This site asks a binder to satisfy two kinds of chemistry at once. Aromatic side chains that favor nonpolar cover lie among glutamates, which are costly to bury without a positive charge or a hydrogen bond donor nearby. The target is [ribosomal protein bS18]-alanine N-acetyltransferase from Absicoccus, possibly a single domain of it, and the binder is a nanobody.

Target sequence: MMLVDDKKANVLANFESQCFLDAWTKEQIESEFQNNPFFHAWMTKEGYAFVWEAYEQAELVRIGILPTYRKQGYAHRLLIECMVHAKQAGCETMTLEVRVSNIPAIRLYEMCGFIKSHCSKHHYQDGEDAWIMICEL

Starting nanobody: QVQLVESGGGLVRPGGSLRLSCAASGSISSFSFVGWYRQAPGKQRELVARIYRTGIIKYADSVKGRFTISRDNAKNAVYLQMNSLKPEDTAVYYCNAASLPFGFKDYWGQGTQVTVSS

Modelled complex:
């Protein structure tokens, strides 16, 4: 079972805290399920993803693999599932934002068909730039 | 809360041009997408053009090649350049913006009338 609903908000918040310093809270995740008709979430034993599917464009908002499962191809499989679902929902593209220093993530996204579109300067709170990447679906 | 105010509508002859502007109160840099819809009397509201934060643009088939959407984040403004206007473009045009993070928020202007008539 990959697509989940708000009953998994606690588990997703726990996964977030293992993957990101600026983790989404349970309340933020619940709000997305309850108040954002474009929000979709995936969960596996190994990780999770958050996607907005807004009309013609999907955005990969979050993807995280739990530390013990990293570098085993799980992120790639999960991202492909997200892209297939977005295409079936009518999205024409998927976009994402990634730290310019995150070379492993950039390579993963390029393997999935994403290309760099432009650099968003001083995108993150610590001043790091982001690549905005885009994939045709 | 954000307010959207449209301007630039009016009466124009077929083949003419108009430029619509949408001014936003507060910052528009956080919106996931902004766009223009239109509604003719007795018709359902329909998409005209949408521009995403990433710069990707979608146009309705009926306006491709004639209309151009753009945004200016520094001025908190969205524009619709309308060329080669036809009588069937007559409608009230609405500015729309949406913010997706941490709860979807959808904002609409009050509309500006565009009339294309001889």
């Amino acid at each position: 079972m990959m697509l989940v609903d708000d009953k998994k908000a606690n588990v997703l918040a726990n996964f977030e805290s293992q993957c990101f310093l600026d983790a989404w809270t349970k309340e933020q995740i619940e709000s997305e399920f309850q108040n954002n008709p474009f929000f979709h979430a995936w969960m596996t034993k190994e990780g999770y993803a958050f996607v907005w599917e807004a009309y013609e464009q999907a955005e990969l908002v979050r993807i995280g693999i739990l530390p013990t499962y990293r570098k085993q191809g799980y992120a790639h499989r999960l991202l492909i599932e997200c892209m297939v679902h977005a295409k079936q929902a009518g999205c024409e593209t998927m976009t994402l934002e990634v730290r310019v220093s995150n070379i492993p993530a950039i390579r993963l996204y390029e393997m999935c068909g994403f290309i760099k579109s432009h650099c968003s300067k001083h995108h993150y709170q610590d001043g790091e730039d982001a690549w905005i990447m885009i994939c045709e679906l | 809360q954000v307010q959207l105010v449209e301007s630039g509508g009016g009466l124009v002859r077929p083949g003419g041009s108009l430029r619509l502007s949408c001014a936003a109160s507060g910052s528009i840099s956080s919106f996931s997408f902004v766009g223009w819809y239109r509604q003719a009397p007795g018709k359902q509201r329909e998409l005209v053009a949408r521009i995403y934060r990433t710069g990707i643009i979608k146009y309705a088939d009926s306006v491709k090649g004639r209309f151009t959407i753009s945004r200016d984040n520094a001025k908190n403004a969205v524009y619709l350049q309308m060329n080669s206007l036809k009588p069937e473009d007559t409608a009230v045009y609405y500015c729309n913006a949406a913010s997706l993070p941490f709860g979807f928020k959808d904002y609409w202007g009050q509309g500006t009338q565009v009339t294309v008539s001889s």

All structures here are models, and every effect on binding is an estimate that no experiment has checked. Residues are numbered sequentially along each chain, without an antibody numbering scheme. Each design mutates the incumbent, the best nanobody so far, and is compared with it.

G103T, in CDR3, is predicted to weaken binding. The glycine backbone hydrogen bonds to target E32, whereas threonine loses that bond and only grazes target S31. Binder L100 also lets go of target N36, F38 and W52, and new contacts elsewhere do not compensate. A side chain that branches close to the backbone may distort this loop.

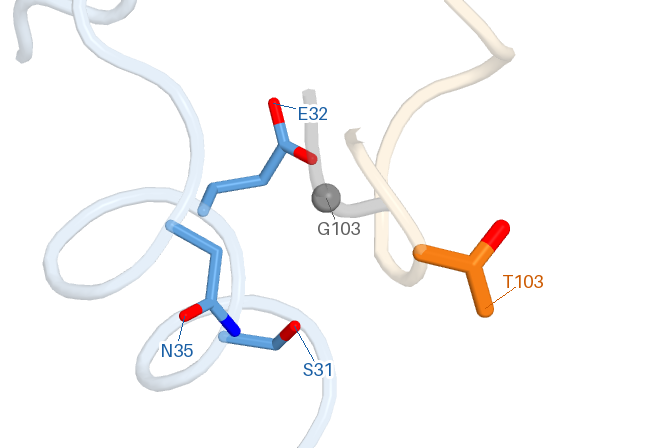
G103T beside target S31, E32 and N35, with the old residue in gray, the new one in orange and target residues in blue. Only one of the repeated predictions is pictured each time, with dashes for its possible hydrogen bonds; the text goes by what most predictions agree on, which may be fewer bonds.

F104P, at the next CDR3 position, is inferior by the score. The phenylalanine lies against the target loop at N36, P37 and F38 and forms a main-chain hydrogen bond with N35. Proline keeps no consistent contact, and the nanobody shifts. It has neither an aromatic ring nor a backbone NH, so both packing and backbone chemistry may contribute to the loss.

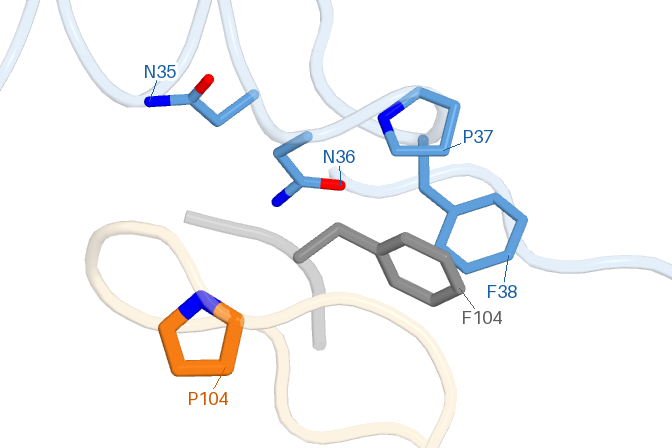
F104P with target N35, N36, P37 and F38.

With I56V in CDR2, predicted binding is essentially unchanged. Isoleucine rests on the target strand residues T93 and I134, while the shorter valine meets target Q57 instead. The exchange appears to be an even one, and the starting design remains the incumbent.

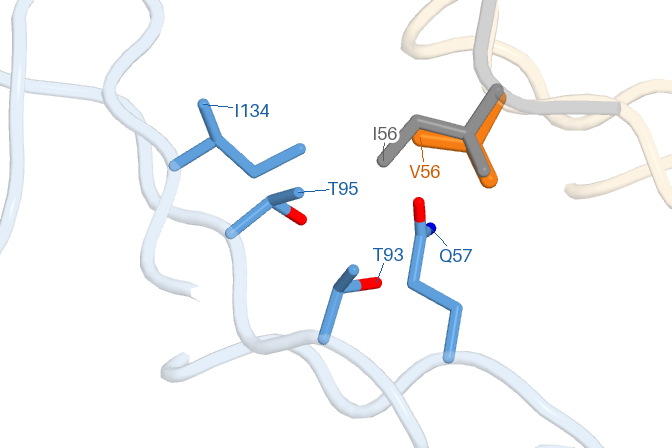
I56V with target Q57, T93, T95 and I134.

A design combining T54D and K58L in CDR2 with P101N and F102P in CDR3 is expected to be a much weaker binder. In the incumbent, T54 hydrogen bonds to target Q57, K58 pairs with target E92, P101 covers target W52, and F102 meets target W24, Q28 and E32. The variant cannot be placed reliably, so its contacts are unknown. Removing a positive charge and adding a negative one probably suits this acidic site poorly, but the comparison isolates no mutation.

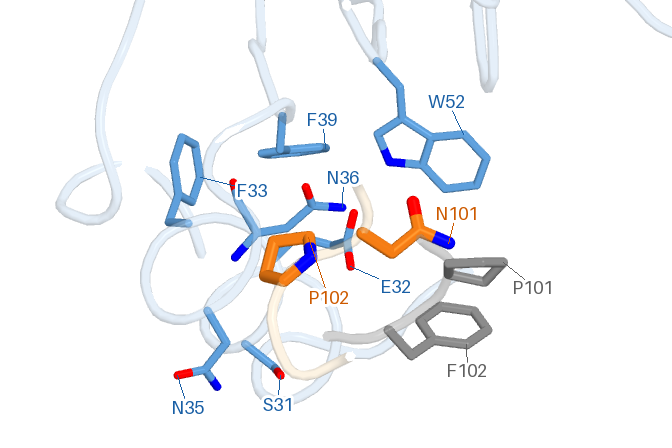
F102P and P101N overlaid on the incumbent's pose, with target residues including E32, N35, N36 and W52.

Together, R50N and Y52D in CDR2 and L100M and G103S in CDR3 are predicted to weaken binding greatly. The original R50 forms a salt bridge with target E56, and Y52 hydrogen bonds to the same glutamate and the nearby backbone. The main chains of L100 and G103 bond to target N36 and E32, respectively. No dependable arrangement emerges for the variant. Losing the arginine while placing aspartate near target E56 is a plausible liability, though the CDR3 changes may also matter.

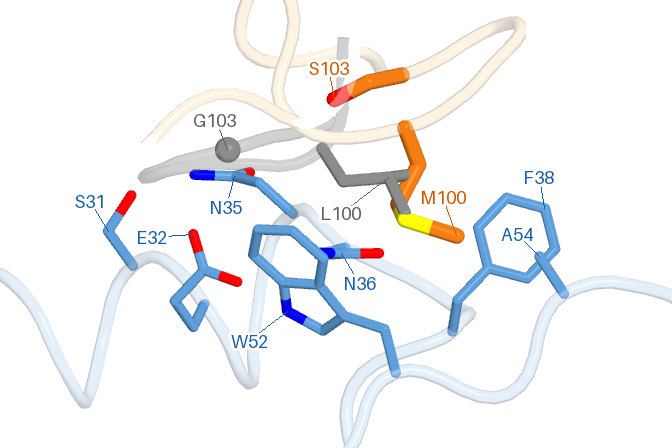
L100M and G103S with target residues including E32, N36, F38 and W52.

K58L alone is far inferior by the score. This CDR2 lysine lies along target E56 and forms a salt bridge with target E92. Leucine offers hydrocarbon but no charge, and the modeled complex becomes uncertain. The starting interface seems to depend on a cation near these loop glutamates, and this mutation could by itself account for the poor showing of the earlier combination that contains it.

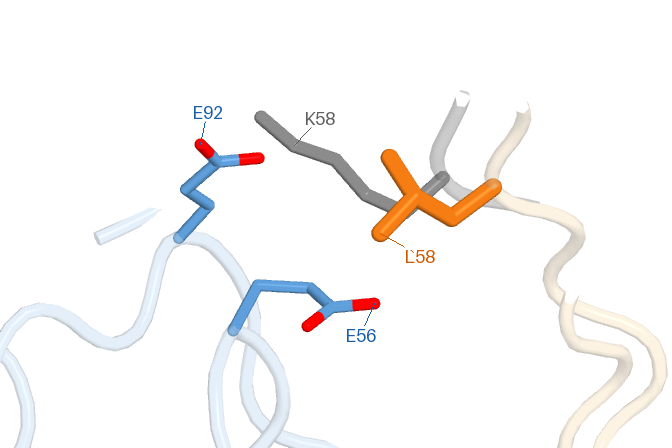
K58L beside target E56 and E92.

Combining T54D with the CDR3 mutations P101R, F102P and G103F is predicted to weaken binding sharply. Several of the new contacts look reasonable: D54 keeps a hydrogen bond to target Q57, R101 forms salt bridges with target E59 and E97, and F103 takes over target W24 and Q28 as P102 largely withdraws. However, binder L100 and F104 lose their backbone bonds to target N36 and N35, with F104 bonding to target E32 instead. The contacts do not explain so large a drop, and added salt bridges evidently do not guarantee a better design.

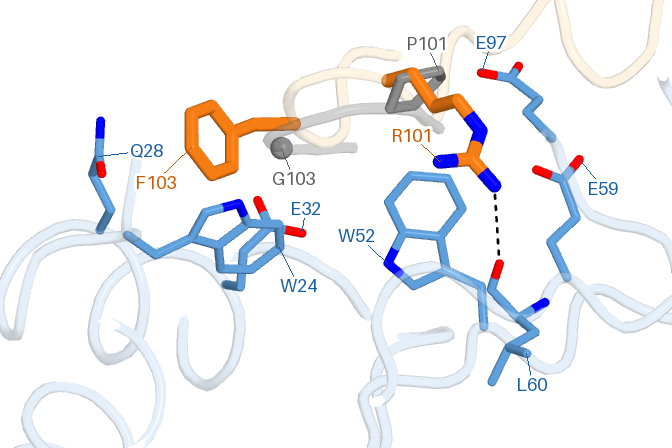
P101R and G103F, with the incumbent overlaid on the new pose, among target residues including W24, Q28, W52, E59 and E97.

F33M in CDR1, joined by F102S, G103F and F104L in CDR3, gives what is expected to be a far weaker binder. The incumbent's F33 meets target Y55, F102 meets target W24 and Q28, and F104 covers the target loop from N36 to F38. The variant has no trustworthy placement. Stripping these rings probably removes more packing than a new one at 103 can restore, although their separate contributions are unresolved.

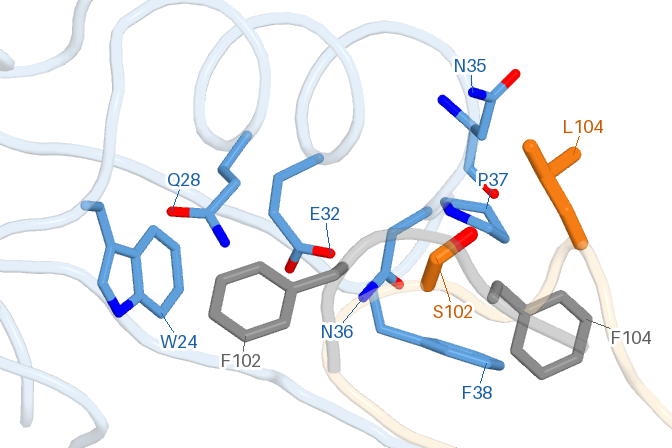
F104L and F102S overlaid on the incumbent's pose, with target residues including W24, Q28, N36, P37 and F38.

T54V, in CDR2, is predicted to strengthen binding and becomes the incumbent. Threonine hydrogen bonds to target Q57 and touches target T95. Valine has nearly the same shape, with a methyl in place of the hydroxyl, and it gives up that bond while keeping T95 and reaching target I132. Nonpolar contact appears to be worth more here than a hydroxyl that must shed water to make its bond.

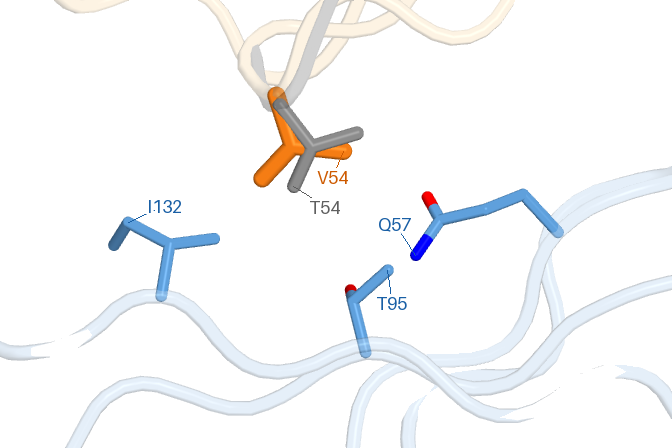
T54V with target Q57, T95 and I132.

Adding S30R in CDR1, Y52L in CDR2, and F102P and G103F in CDR3 produces a design that is superior by the score, and all four mutations carry forward alongside V54. L52 replaces the tyrosine's hydrogen bonds with packing along target Y55, E56 and Q57. In CDR3 the aromatic ring effectively moves one position along, so that F103 covers target W24, Q28 and E32 while P102 stays against W24. R30, like the serine before it, has no consistent partner.

The nanobody also settles differently. The backbones of binder S32 and R53 gain hydrogen bonds to target Q57, and binder F33 reaches target F38. In exchange, R50 loses its salt bridge to target E56, and V54 and I56 leave target T95 and T93. No single mutation can take the credit. The F102P and G103F pair also appears in the far inferior design with T54D and P101R, so it does not ensure a gain regardless of its neighbors.

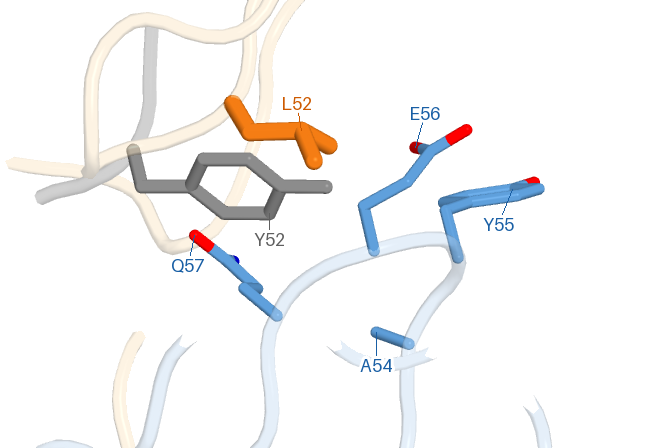
Y52L alongside target A54, Y55, E56 and Q57.

On this background, F33L in CDR1 is expected to make a weaker binder. Phenylalanine spans target F38, A54 and Y55, while leucine retains only Y55. Binder S32 and V54 lose their backbone bonds to target Q57, and the return of the salt bridge between R50 and target E56 does not make up the difference. The broad ring may both fill this aromatic patch and hold neighboring residues in register.

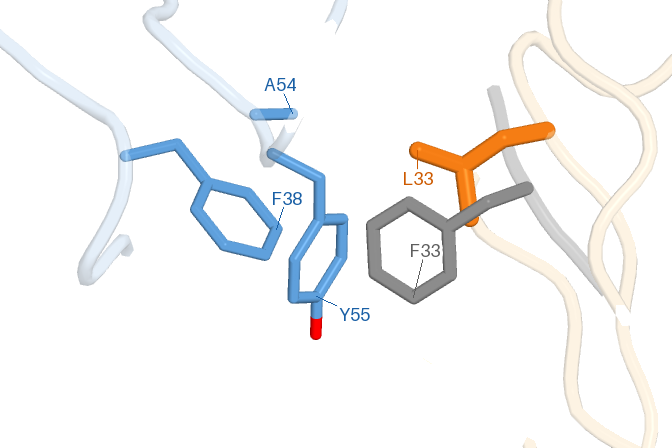
Binder F33L with target F38, A54 and Y55.

F103V, in CDR3, is predicted to weaken binding severely. The phenylalanine lies across target W24 and the helix residues Q28 and E32, and with valine no reliable binding geometry is found. Valine is probably too short to cover that surface. It also branches next to the backbone, like the threonine tried here earlier, which suggests that the position tolerates that shape poorly.

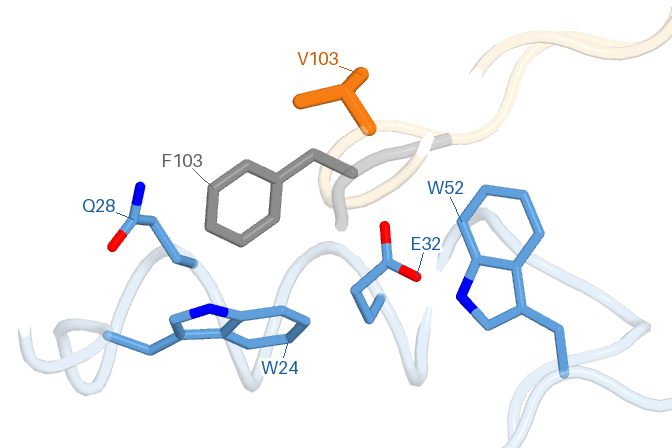
F103V with target W24, Q28, E32 and W52.

By the score, L100G in CDR3 is superior, and it joins the incumbent. In the shifted pose leucine makes only glancing contact with target W52, and glycine does the same. The visible gain is in CDR1, where binder R30 now lies against target H123 and hydrogen bonds to it. Removing an underused side chain, or freeing the backbone, may let the nanobody seat better, but the contacts at position 100 do not themselves explain the result.

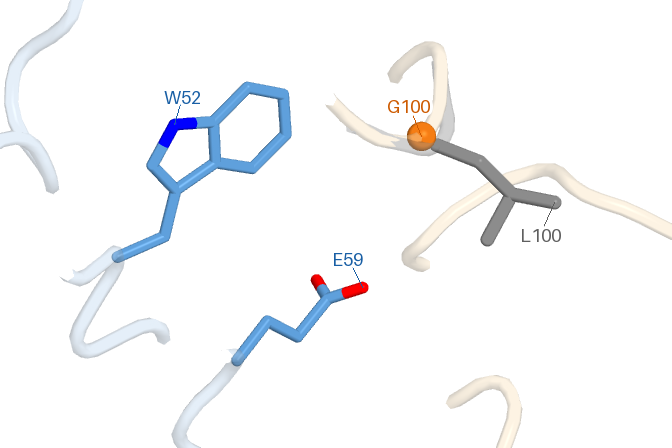
L100G near target W52 and E59.

S32V, in CDR1, is predicted to weaken binding. Serine hydrogen bonds to target E59 through its hydroxyl and to target Q57 through its backbone. Valine trades both for contact with target W52, and binder R53 loses its own backbone bond to Q57. In contrast to position 54, the hydroxyl here serves a charged carboxylate, which probably makes it harder to give up.

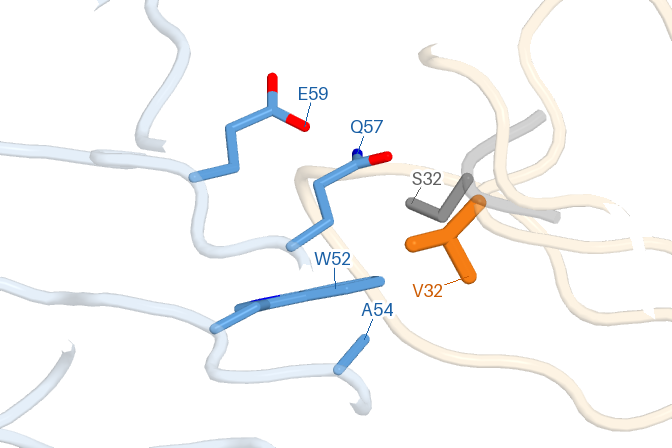
S32V with target W52, A54, Q57 and E59.

A design carrying R30S, S32E, V54D and F103S, spread over all three CDRs, is far inferior by the score. In the incumbent, R30 engages target H123 and forms a salt bridge with target E97, S32 bonds to target E59, V54 sits against target Q57, and F103 covers the patch around target W24. The variant's position is too uncertain to assign contacts. Repulsion from the target's glutamates and loss of the ring are both likely costs, and they cannot be separated here.

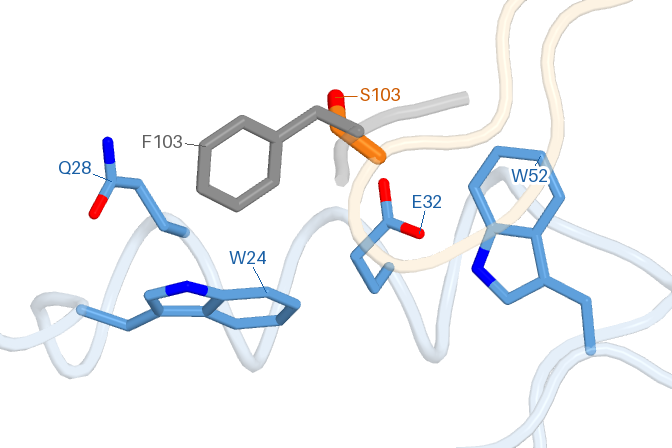
F103S overlaid on the incumbent's pose, with target W24, Q28, E32 and W52.

With R30K, I56V, G100S and F103Y, the nanobody is expected to be a much weaker binder. K30 only brushes target H123, without the arginine's hydrogen bonds or its salt bridge to target E97. Y103 keeps target Q28 but loses W24 and E32, while positions 56 and 100 remain marginal. The binder moves, separating S32 from target Q57 and L52 from target Y55 and E56. The contact losses point toward positions 30 and 103 without isolating either, and they show how much a set of conservative substitutions can disturb.

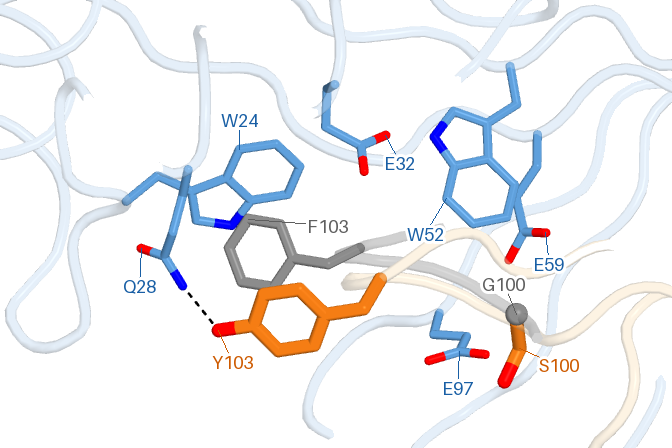
F103Y and G100S with target W24, Q28, E32, W52, E59 and E97.

The best design overall carries S30R, Y52L, T54V, L100G, F102P and G103F. It is predicted to bind far more strongly than the starting nanobody, and its interface is modeled with confidence.

Final nanobody: QVQLVESGGGLVRPGGSLRLSCAASGSISRFSFVGWYRQAPGKQRELVARILRVGIIKYADSVKGRFTISRDNAKNAVYLQMNSLKPEDTAVYYCNAASGPPFFKDYWGQGTQVTVSS

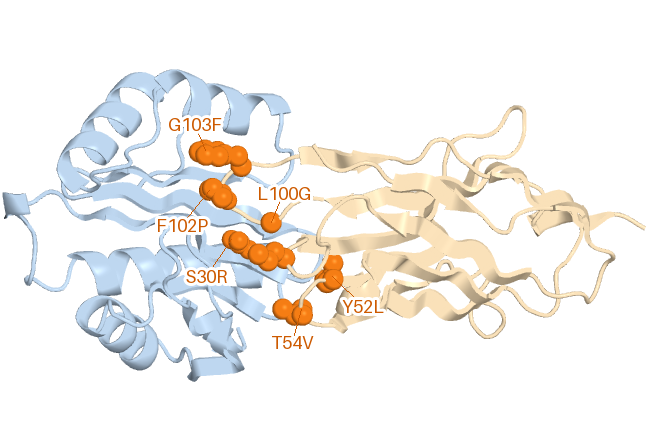
The whole final complex, with the target in pale blue, the binder in pale orange and the side chains that differ from the start as orange spheres.

The predictions favor a binder that covers this target's aromatic patches with rings of its own. F33 meets target F38 and Y55, F103 covers target W24 and the adjoining helix, and F104 lies on target N36, P37, F38 and W52. Prolines at 101 and 102 add compact packing against target W52 and W24. Around target Q57, the favored design places aliphatic residues at 52 and 54 and supplies hydrogen bonds from the backbones of 32, 53 and 54. In that pose glycine is preferred to leucine at 100.

For the target's acidic E59 and E97, the predictions favor donors and positive charge: a small hydroxyl at binder position 32 and arginines at 30 and 53, although R53 is never varied and R30 is never changed alone. K58 matters in the starting pose and is prudent to keep, even though it is not among the final contacts. The changes to avoid are threonine or valine at 103, proline at 104, leucine at 33 and valine at 32. New acidic residues in CDR1 or CDR2 also look unfavorable, with the caution that they appear only in combination with other mutations.